The target is a YwqJ-like deaminase from unclassified Oscillospiraceae.

Target sequence: MSKGFSGLFRNTSGHKLNTNTLRDKAIHAVHNLISSTPGGKQRAMAVGAYDIQTGAIVTSFAKAIPKNVHPELLKRAERIGGVGSLGITDKNTVGICAEFHVINSLLYKGSKLENIRLTPSIQPRTGNPRLYCNNCKAMFYDIMSLGVFYNENY

Starting minibinder sequence: MSLSEKVKIFKKAIKKGDEEAAEDAMSDIIDKVMFNGFDNERDRKTYKAAIQMYLDFLKENDDDDDQ

Here is the predicted structure of the unmutated complex.
Amino acid sequence: MSKGFSGLFRNTSGHKLNTNTLRDKAIHAVHNLISSTPGGKQRAMAVGAYDIQTGAIVTSFAKAIPKNVHPELLKRAERIGGVGSLGITDKNTVGICAEFHVINSLLYKGSKLENIRLTPSIQPRTGNPRLYCNNCKAMFYDIMSLGVFYNENY
Amino acid sequence: MSLSEKVKIFKKAIKKGDEEAAEDAMSDIIDKVMFNGFDNERDRKTYKAAIQMYLDFLKENDDDDDQ
Repeated sequence: MSKGFSGLFRNTSGHKLNTNTLRDKAIHAVHNLISSTPGGKQRAMAVGAYDIQTGAIVTSFAKAIPKNVHPELLKRAERIGGVGSLGITDKNTVGICAEFHVINSLLYKGSKLENIRLTPSIQPRTGNPRLYCNNCKAMFYDIMSLGVFYNENY
Repeated sequence: MSLSEKVKIFKKAIKKGDEEAAEDAMSDIIDKVMFNGFDNERDRKTYKAAIQMYLDFLKENDDDDDQ
């Protein structure tokens, strides 16, 4: 993360972001991830996540299972076979989806699951939106009914 | 590149203990599977074995907080 001209440990406090502005910023960050990544390094899927309490934004491609998986995600992954299993799918793996990576990142930044929202999932090669990973839907079905971080209306 | 060729690259990275290369190679395998699925059951078993090999690799290289 680049710190601005204003200092190494100072952040410009306080864009007073409402949820829609924060969502748009997170979507822009996903497109920036894609456009700034050489084509040979782009992965199958990209997504962003944002914390509606803190304003934190993270992005990721789908990629290899994180070296460090937050205990909350480990616990949820066990519901469907554990990290590294196929979960409820026949060709995907619990732990590789872009959604898993960005949620993991925010959890390590101190976010609560109920405050996490996802951007649309994007296929970088086409720019087209894609459905969220079924394993991630399965891991978080209980908080999806609260409308907290799952949204496939895009 | 075929799944078997990607797995060969991955195994070489594991053998060298090269964490960055192993992560990149595993991610290449994942991309192939996500785009193309599995051609047959042997490829599915090969993929599952690669995933397990990567998990074992992470445990061995993340054993820095011993009791």

All structures and outcomes here are computed predictions, not measurements, and real binding may differ.

The first trial gives the binder glutamine in place of Asp24 and aspartate in place of Met34 — predicted call: far worse than the starting design. Met34, on the binder's second helix, rests against the target's Ala44, Ala62 and Ile96, while Asp24 only grazes the target. The variant cannot be placed with confidence. Pushing a charge into that nonpolar patch is the likelier cause, although the two replacements are not tested apart.

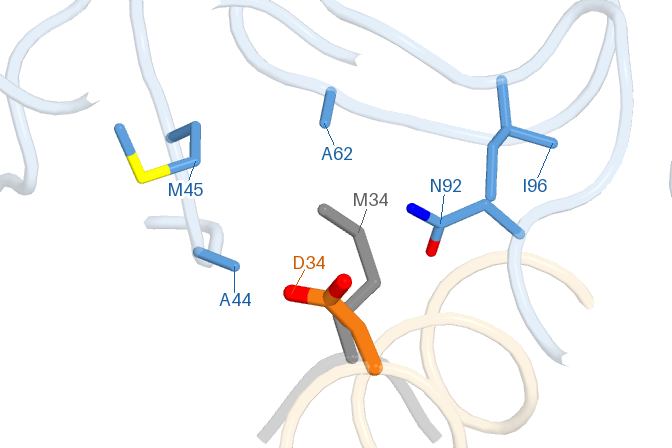
Aspartate (orange) in place of the binder's Met34 (gray), with target residues including Ala44, Ala62 and Ile96 in blue. Only one of the repeated predictions is pictured each time, with dashes for its possible hydrogen bonds; the discussion ignores those that don't recur across predictions.

Next come aspartate in place of Glu23 and alanine in place of Met26, and on the prediction I'd call the pair a heavy loser against the starting design. The binder's Met26 lies against the target's Ala64, which Glu23 hardly reaches. No reliable binding position emerges with the shorter side chains, perhaps because alanine leaves Ala64 poorly covered.

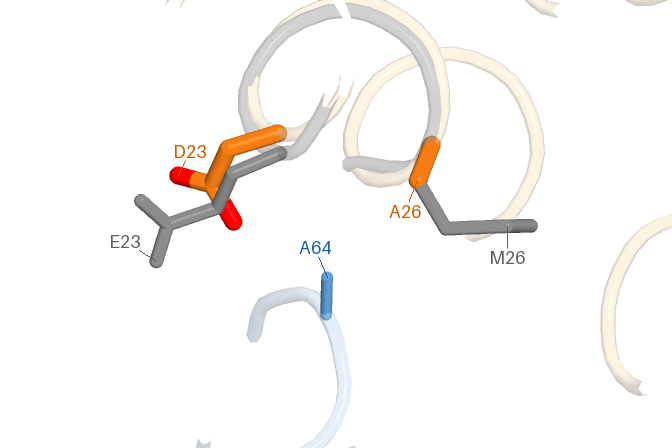
Alanine in place of Met26 and aspartate in place of Glu23, beside the target's Ala64.

Carrying leucine in place of Tyr54 and histidine in place of Leu55, the modelled complex appears far less stable than the starting one. On the binder's third helix, Tyr54 meets the target's Ala64, and Leu55 its Ile65 and Val83. The variant's placement is uncertain, but making one side chain smaller and its neighbour more polar plausibly spoils this hydrophobic fit.

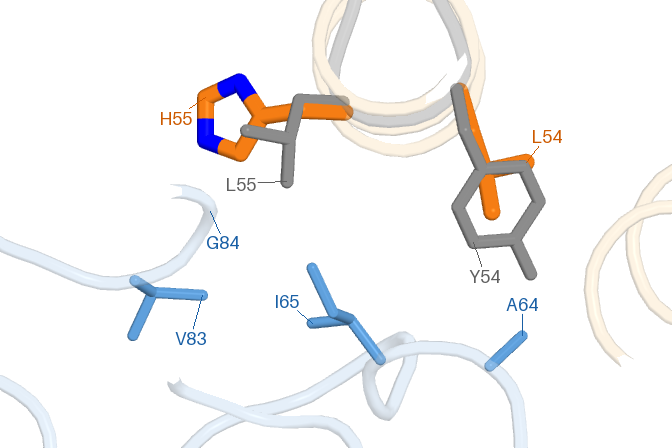
Leucine in place of Tyr54 and histidine in place of Leu55, overlaid on the earlier pose near the target's Ala64, Ile65 and Val83.

With valine in place of Ile51 and asparagine in place of Asp62, the target is expected to be bound better than by the starting design. Valine keeps isoleucine's contact with the target's Gly84 but gives up Thr93. Where the binder's Asp62 only brushes the target's Lys67 and Asn68, asparagine settles against Lys67 and hydrogen bonds to its backbone. An amide can donate a hydrogen bond as well as accept one, which may explain the gain, though neither replacement is isolated. Both are carried forward in the best design so far.

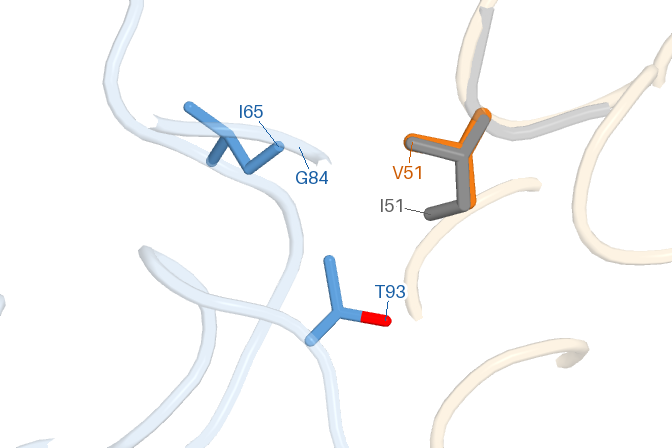
Valine in place of Ile51, with the target's Ile65, Gly84 and Thr93.

Arginine in place of Glu19 and methionine in place of Leu55 — predicted call: worse than the best design so far. The binder's Glu19 forms a salt bridge with the target's Lys67, and arginine turns that attraction into two positive charges close together. Methionine retains leucine's contact with the target's Ile65 and adds Val83, so the charge reversal looks the more probable culprit.

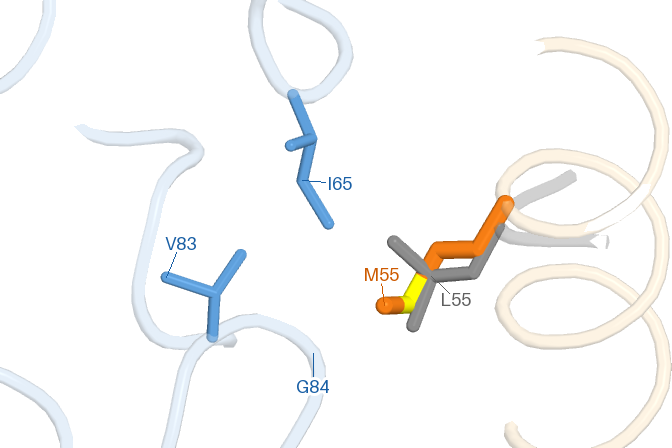
Methionine in place of Leu55, with the target's Ile65, Val83 and Gly84.

Given alanine in place of Val33 and phenylalanine in place of Leu58, I'd call the variant a predicted loser against the best design so far. Binder position 33 still skims the target's Lys91, and position 58 still leans on its Lys67. Elsewhere the binder gains contacts with the target's Ile65, Leu86 and Lys91, while its own Asn62 stops resting against Lys67. The bulkier ring may disturb that neighbour, but the contacts do not clearly explain the result.

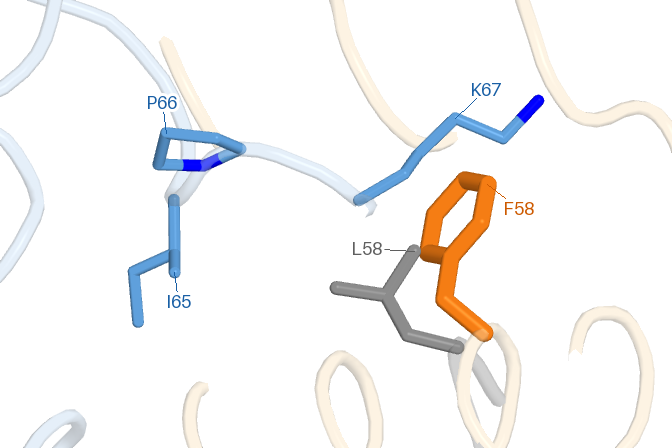
Phenylalanine in place of Leu58, with the target's Ile65, Pro66 and Lys67.

Carrying aspartate in place of Ser27 and alanine in place of Met34, the computed complex appears far less stable than that of the best design so far. The binder's Ser27 fits against the target's Arg43 and Lys63 and hydrogen bonds to the backbone of Ala64. The variant finds no dependable position. Aspartate may fit poorly despite the positive charges nearby, and alanine is too short to fill the patch that methionine covers. Both trials that remove Met34 have now gone badly, each with a second replacement present.

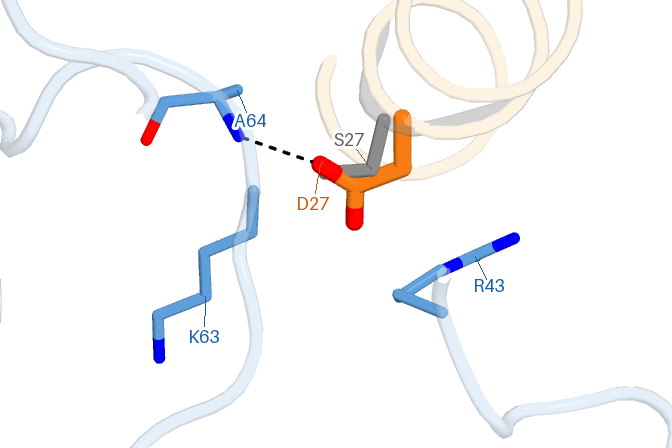
Aspartate in place of Ser27, with the target's Arg43, Lys63 and Ala64.

Following a change to valine in place of Ile30 and methionine in place of Val51, the target is predicted to be bound better than by the best design so far. Binder position 30 stays against the target's Ile96 and trades Ala64 for Lys63. The long, flexible methionine keeps the target's Gly84 and regains Thr93, which valine does not reach. The binder's Met34 also gains a backbone hydrogen bond with the target's Lys91, while its Leu55 slips off Ile65. The pair may distribute hydrophobic bulk more suitably between the helices, and both replacements are kept.

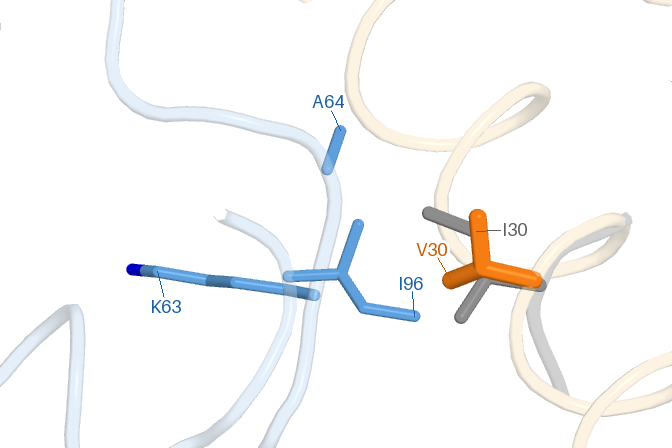
Valine in place of Ile30, with the target's Lys63, Ala64 and Ile96.

Leucine in place of Asp31 and phenylalanine in place of Arg44 — predicted call: far worse than the best design so far. The binder's Asp31 lies along the target's Arg43, forms a salt bridge with it and hydrogen bonds to the backbone of the target's Ala44. The binder's Arg44 makes only glancing contact. Leucine can supply neither polar interaction, which probably contributes to the lack of a credible bound arrangement.

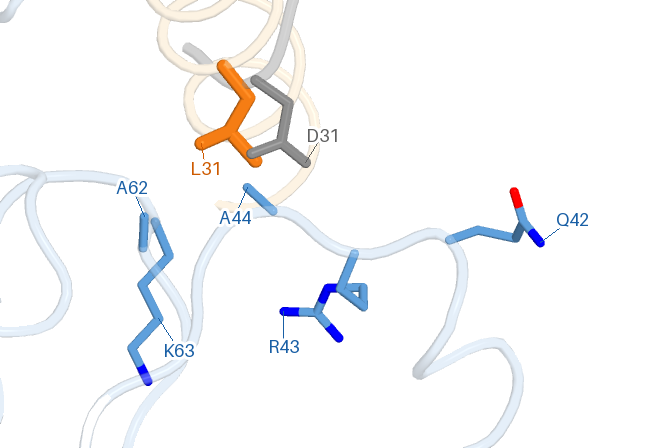
Leucine in place of Asp31, with target residues including Gln42, Arg43 and Ala44.

The next trial pairs arginine in place of Glu19 with alanine in place of Leu58, and I'd call it a loser by a wide predicted margin against the best design so far. Both original residues hold the target's Lys67, glutamate through charge and leucine through packing. Lysine has a long hydrocarbon stem as well as a charged tip, so it suits both kinds of partner. Removing them together may be why the variant cannot be reliably positioned.

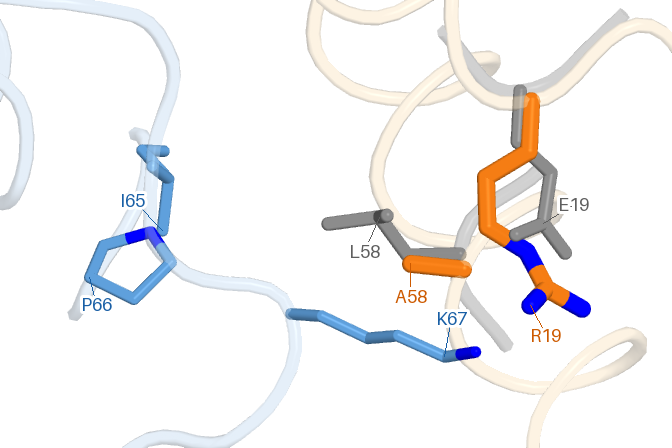
Arginine in place of Glu19 and alanine in place of Leu58, with the target's Ile65, Pro66 and Lys67.

With glutamate in place of Tyr54 and phenylalanine in place of Asn61, the modelled complex appears much less stable than that of the best design so far. The binder's Tyr54 covers the target's Ala64, whereas Asn61 scarcely meets the target's Lys67. The new contacts are too uncertain to read, but exchanging an aromatic ring for a charge beside a methyl group seems the more damaging step.

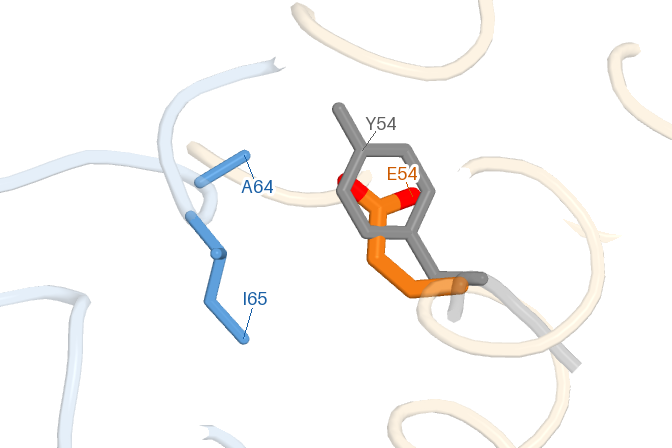
Glutamate in place of Tyr54, with the target's Ala64 and Ile65.

Once the binder has methionine in place of Lys48 and isoleucine in place of Tyr54, the target is expected to be bound far worse than by the best design so far. Lys48 has only a faint contact with the target's Leu86 to lose, and the variant has no trustworthy placement. Leucine, glutamate and isoleucine at binder position 54 have all accompanied large losses. None is tested alone, but the pattern suggests that hydrophobicity is not enough beside the target's Ala64, and that tyrosine's size or shape matters.

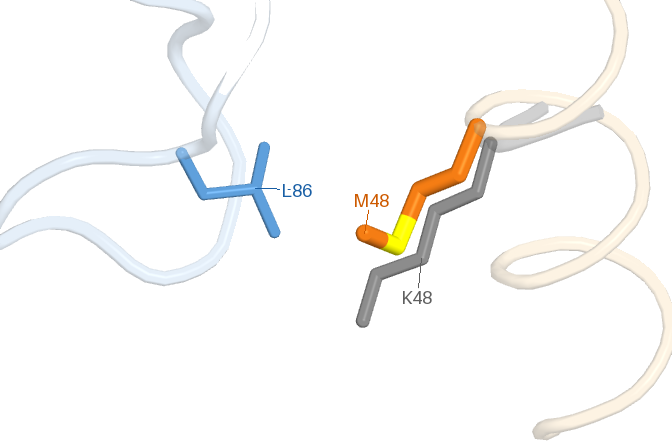
Methionine in place of Lys48, overlaid on the earlier pose beside the target's Leu86.

Arginine in place of Glu19 and isoleucine in place of Val33 — predicted call: worse than the best design so far. Val33 by now rests on the target's Lys91, and isoleucine does the same. Arginine forfeits the salt bridge to the target's Lys67 and finds no lasting partner, and the binder's Asn62 also lets go of that lysine. Every variant with Arg19 has fallen behind, which points to a preference for the acidic residue.

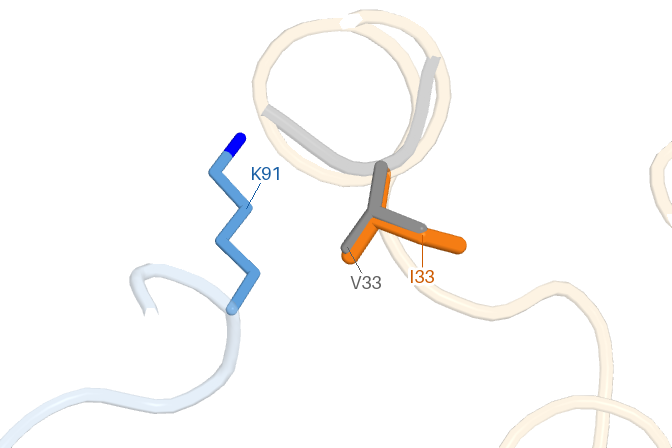
Isoleucine in place of Val33, beside the target's Lys91.

For arginine in place of Glu23 and tyrosine in place of Phe35, I'd call the pair a loser in predicted binding against the best design so far. Binder position 23 remains on the fringe. Tyrosine keeps the ring against the target's Ala44 and Arg125 and hydrogen bonds to the latter, but leaves Gln123. Meanwhile the target's Arg43 loses its salt bridges to the binder's Asp24 and Asp31 and its contact with Ser27. Added positive charge on this helix may unsettle Arg43, though the trial cannot separate the replacements.

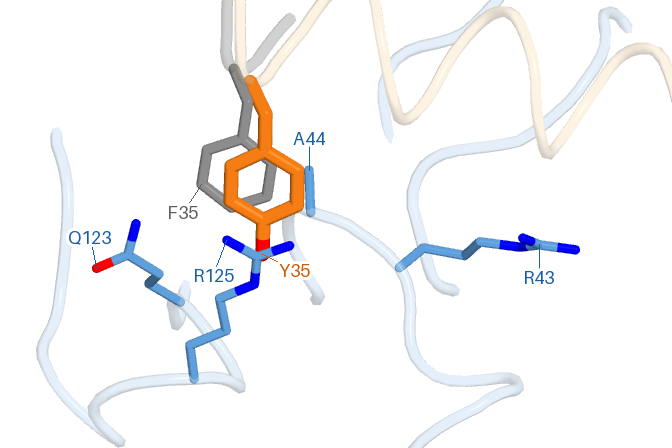
Tyrosine in place of Phe35, with the target's Arg43, Ala44, Gln123 and Arg125.

Carrying asparagine in place of Phe35 and lysine in place of Arg44, the computed complex appears about as stable as that of the best design so far, which is retained. Asparagine touches the target's Ala44 but not Gln123 or Arg125, and lysine, like arginine, just skirts the target's Leu86 and Asp90. The binder's Asp31 salt bridge and Met34 backbone hydrogen bond also disappear. The contacts do not explain why these losses cost so little, but a ring at position 35 seems dispensable.

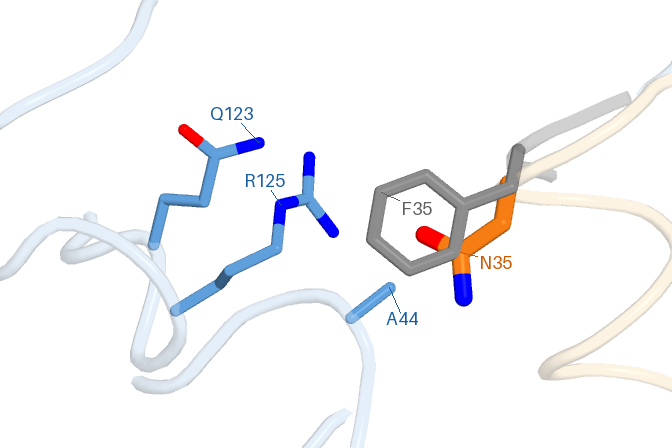
Asparagine in place of Phe35, with the target's Ala44, Gln123 and Arg125.

Following a switch to glutamine in place of Leu55 and tyrosine in place of Leu58, the target is predicted to be bound far worse than by the best design so far. Leu55 makes only light contact at this stage, whereas glutamine meets the target's Ile65 and hydrogen bonds to the backbone of Val83. Tyrosine stays on the target's Lys67. The binder's Met51 gains the target's Ile65, and its Ser27 loses Arg43. These contacts do not account for so large a drop; the cost of stripping water from polar groups is one possibility.

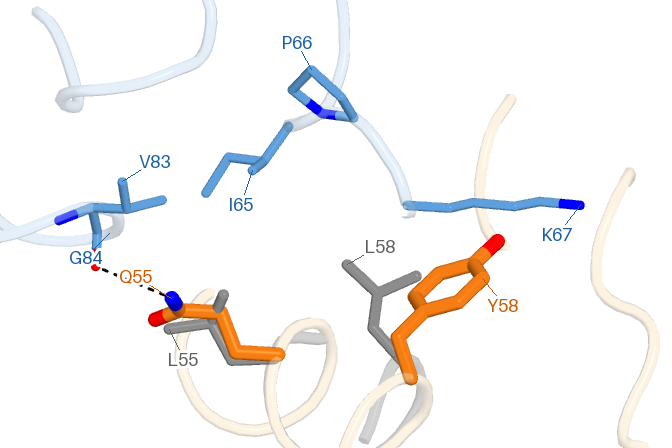
Glutamine in place of Leu55 and tyrosine in place of Leu58, with target residues including Ile65, Lys67 and Val83.

Tyrosine in place of Phe35 and methionine in place of Lys48 — predicted call: better than the best design so far. Where lysine hardly reaches the target's Leu86, uncharged methionine nestles against its Ser85, Leu86 and Thr93. The binder's Tyr47 now presses on Thr93 too, and its Met51 and Leu55 on the target's Ile65, although Met34 loses its backbone hydrogen bond. Tyr35 keeps the target's Ala44 and Arg125 and drops Gln123. Closer packing along the third helix is a plausible reason for the gain, and both replacements are kept. Each appears earlier in a losing pair, so a poor result for a pair need not condemn both members.

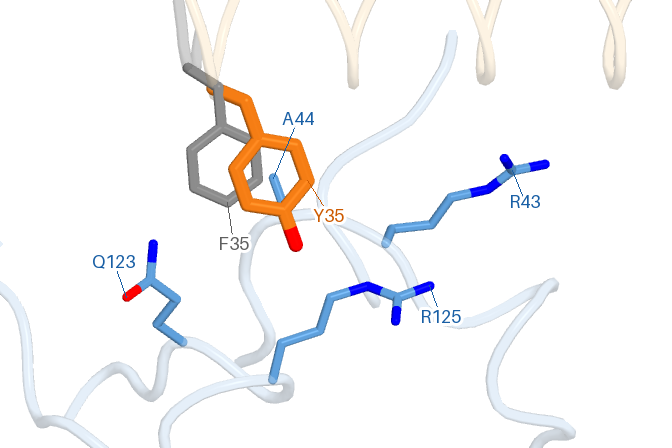
Tyrosine in place of Phe35, near the target's Arg43, Ala44, Gln123 and Arg125.

This last variant is the best overall. It differs from the start by Val30, Tyr35, Met48, Met51 and Asn62, is predicted to bind far better, and has a confidently modelled interface.

Final minibinder sequence: MSLSEKVKIFKKAIKKGDEEAAEDAMSDIVDKVMYNGFDNERDRKTYMAAMQMYLDFLKENNDDDDQ

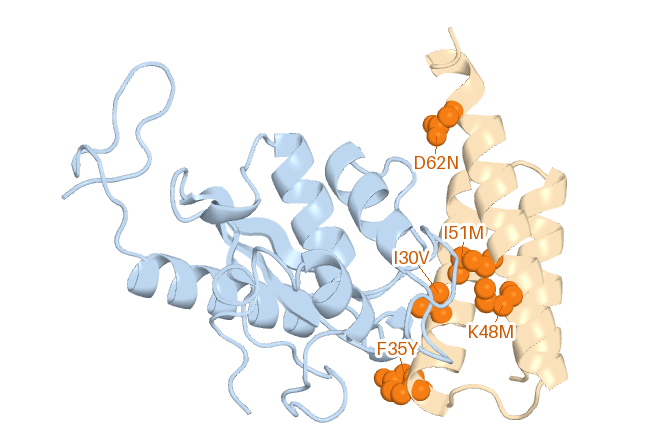
The whole final complex, with the target pale blue, the binder pale orange and the side chains that differ from the start as orange spheres.

The predictions favor a binder that lays two helices across the target's loops, with a nonpolar centre. Met34 covers the target's Ala44, Met45, Ala62 and Ile96, helped at Ile96 by the binder's Val30, while Met26 and Tyr54 cover the target's Ala64. Along the binder's third helix, the favored design has flexible methionines at 48 and 51 against the target's Gly84 to Leu86 and Thr93, a tyrosine at 47 hydrogen bonding to Thr93, and leucines at 55 and 58 against the target's Ile65 and Lys67.

Around that centre, they favor acidic and hydrogen-bonding partners. The binder's Asp24, Asp28 and Asp31 pair with the target's Arg43, its Glu19 and Asn62 attend the target's Lys67, and its small Ser27 bonds to the backbone of the target's Ala64. Binder position 35 seems more forgiving, and lysine appears acceptable at 44.

Because the replacements all come in pairs, blame for any single one is an inference. Still, the predictions argue against a positive charge at binder position 19, short side chains at 26 or 34, aspartate at 27, a nonpolar residue at 31, removing the tyrosine at 54, and exchanging the leucines at 55 and 58 for polar, aromatic or much smaller residues.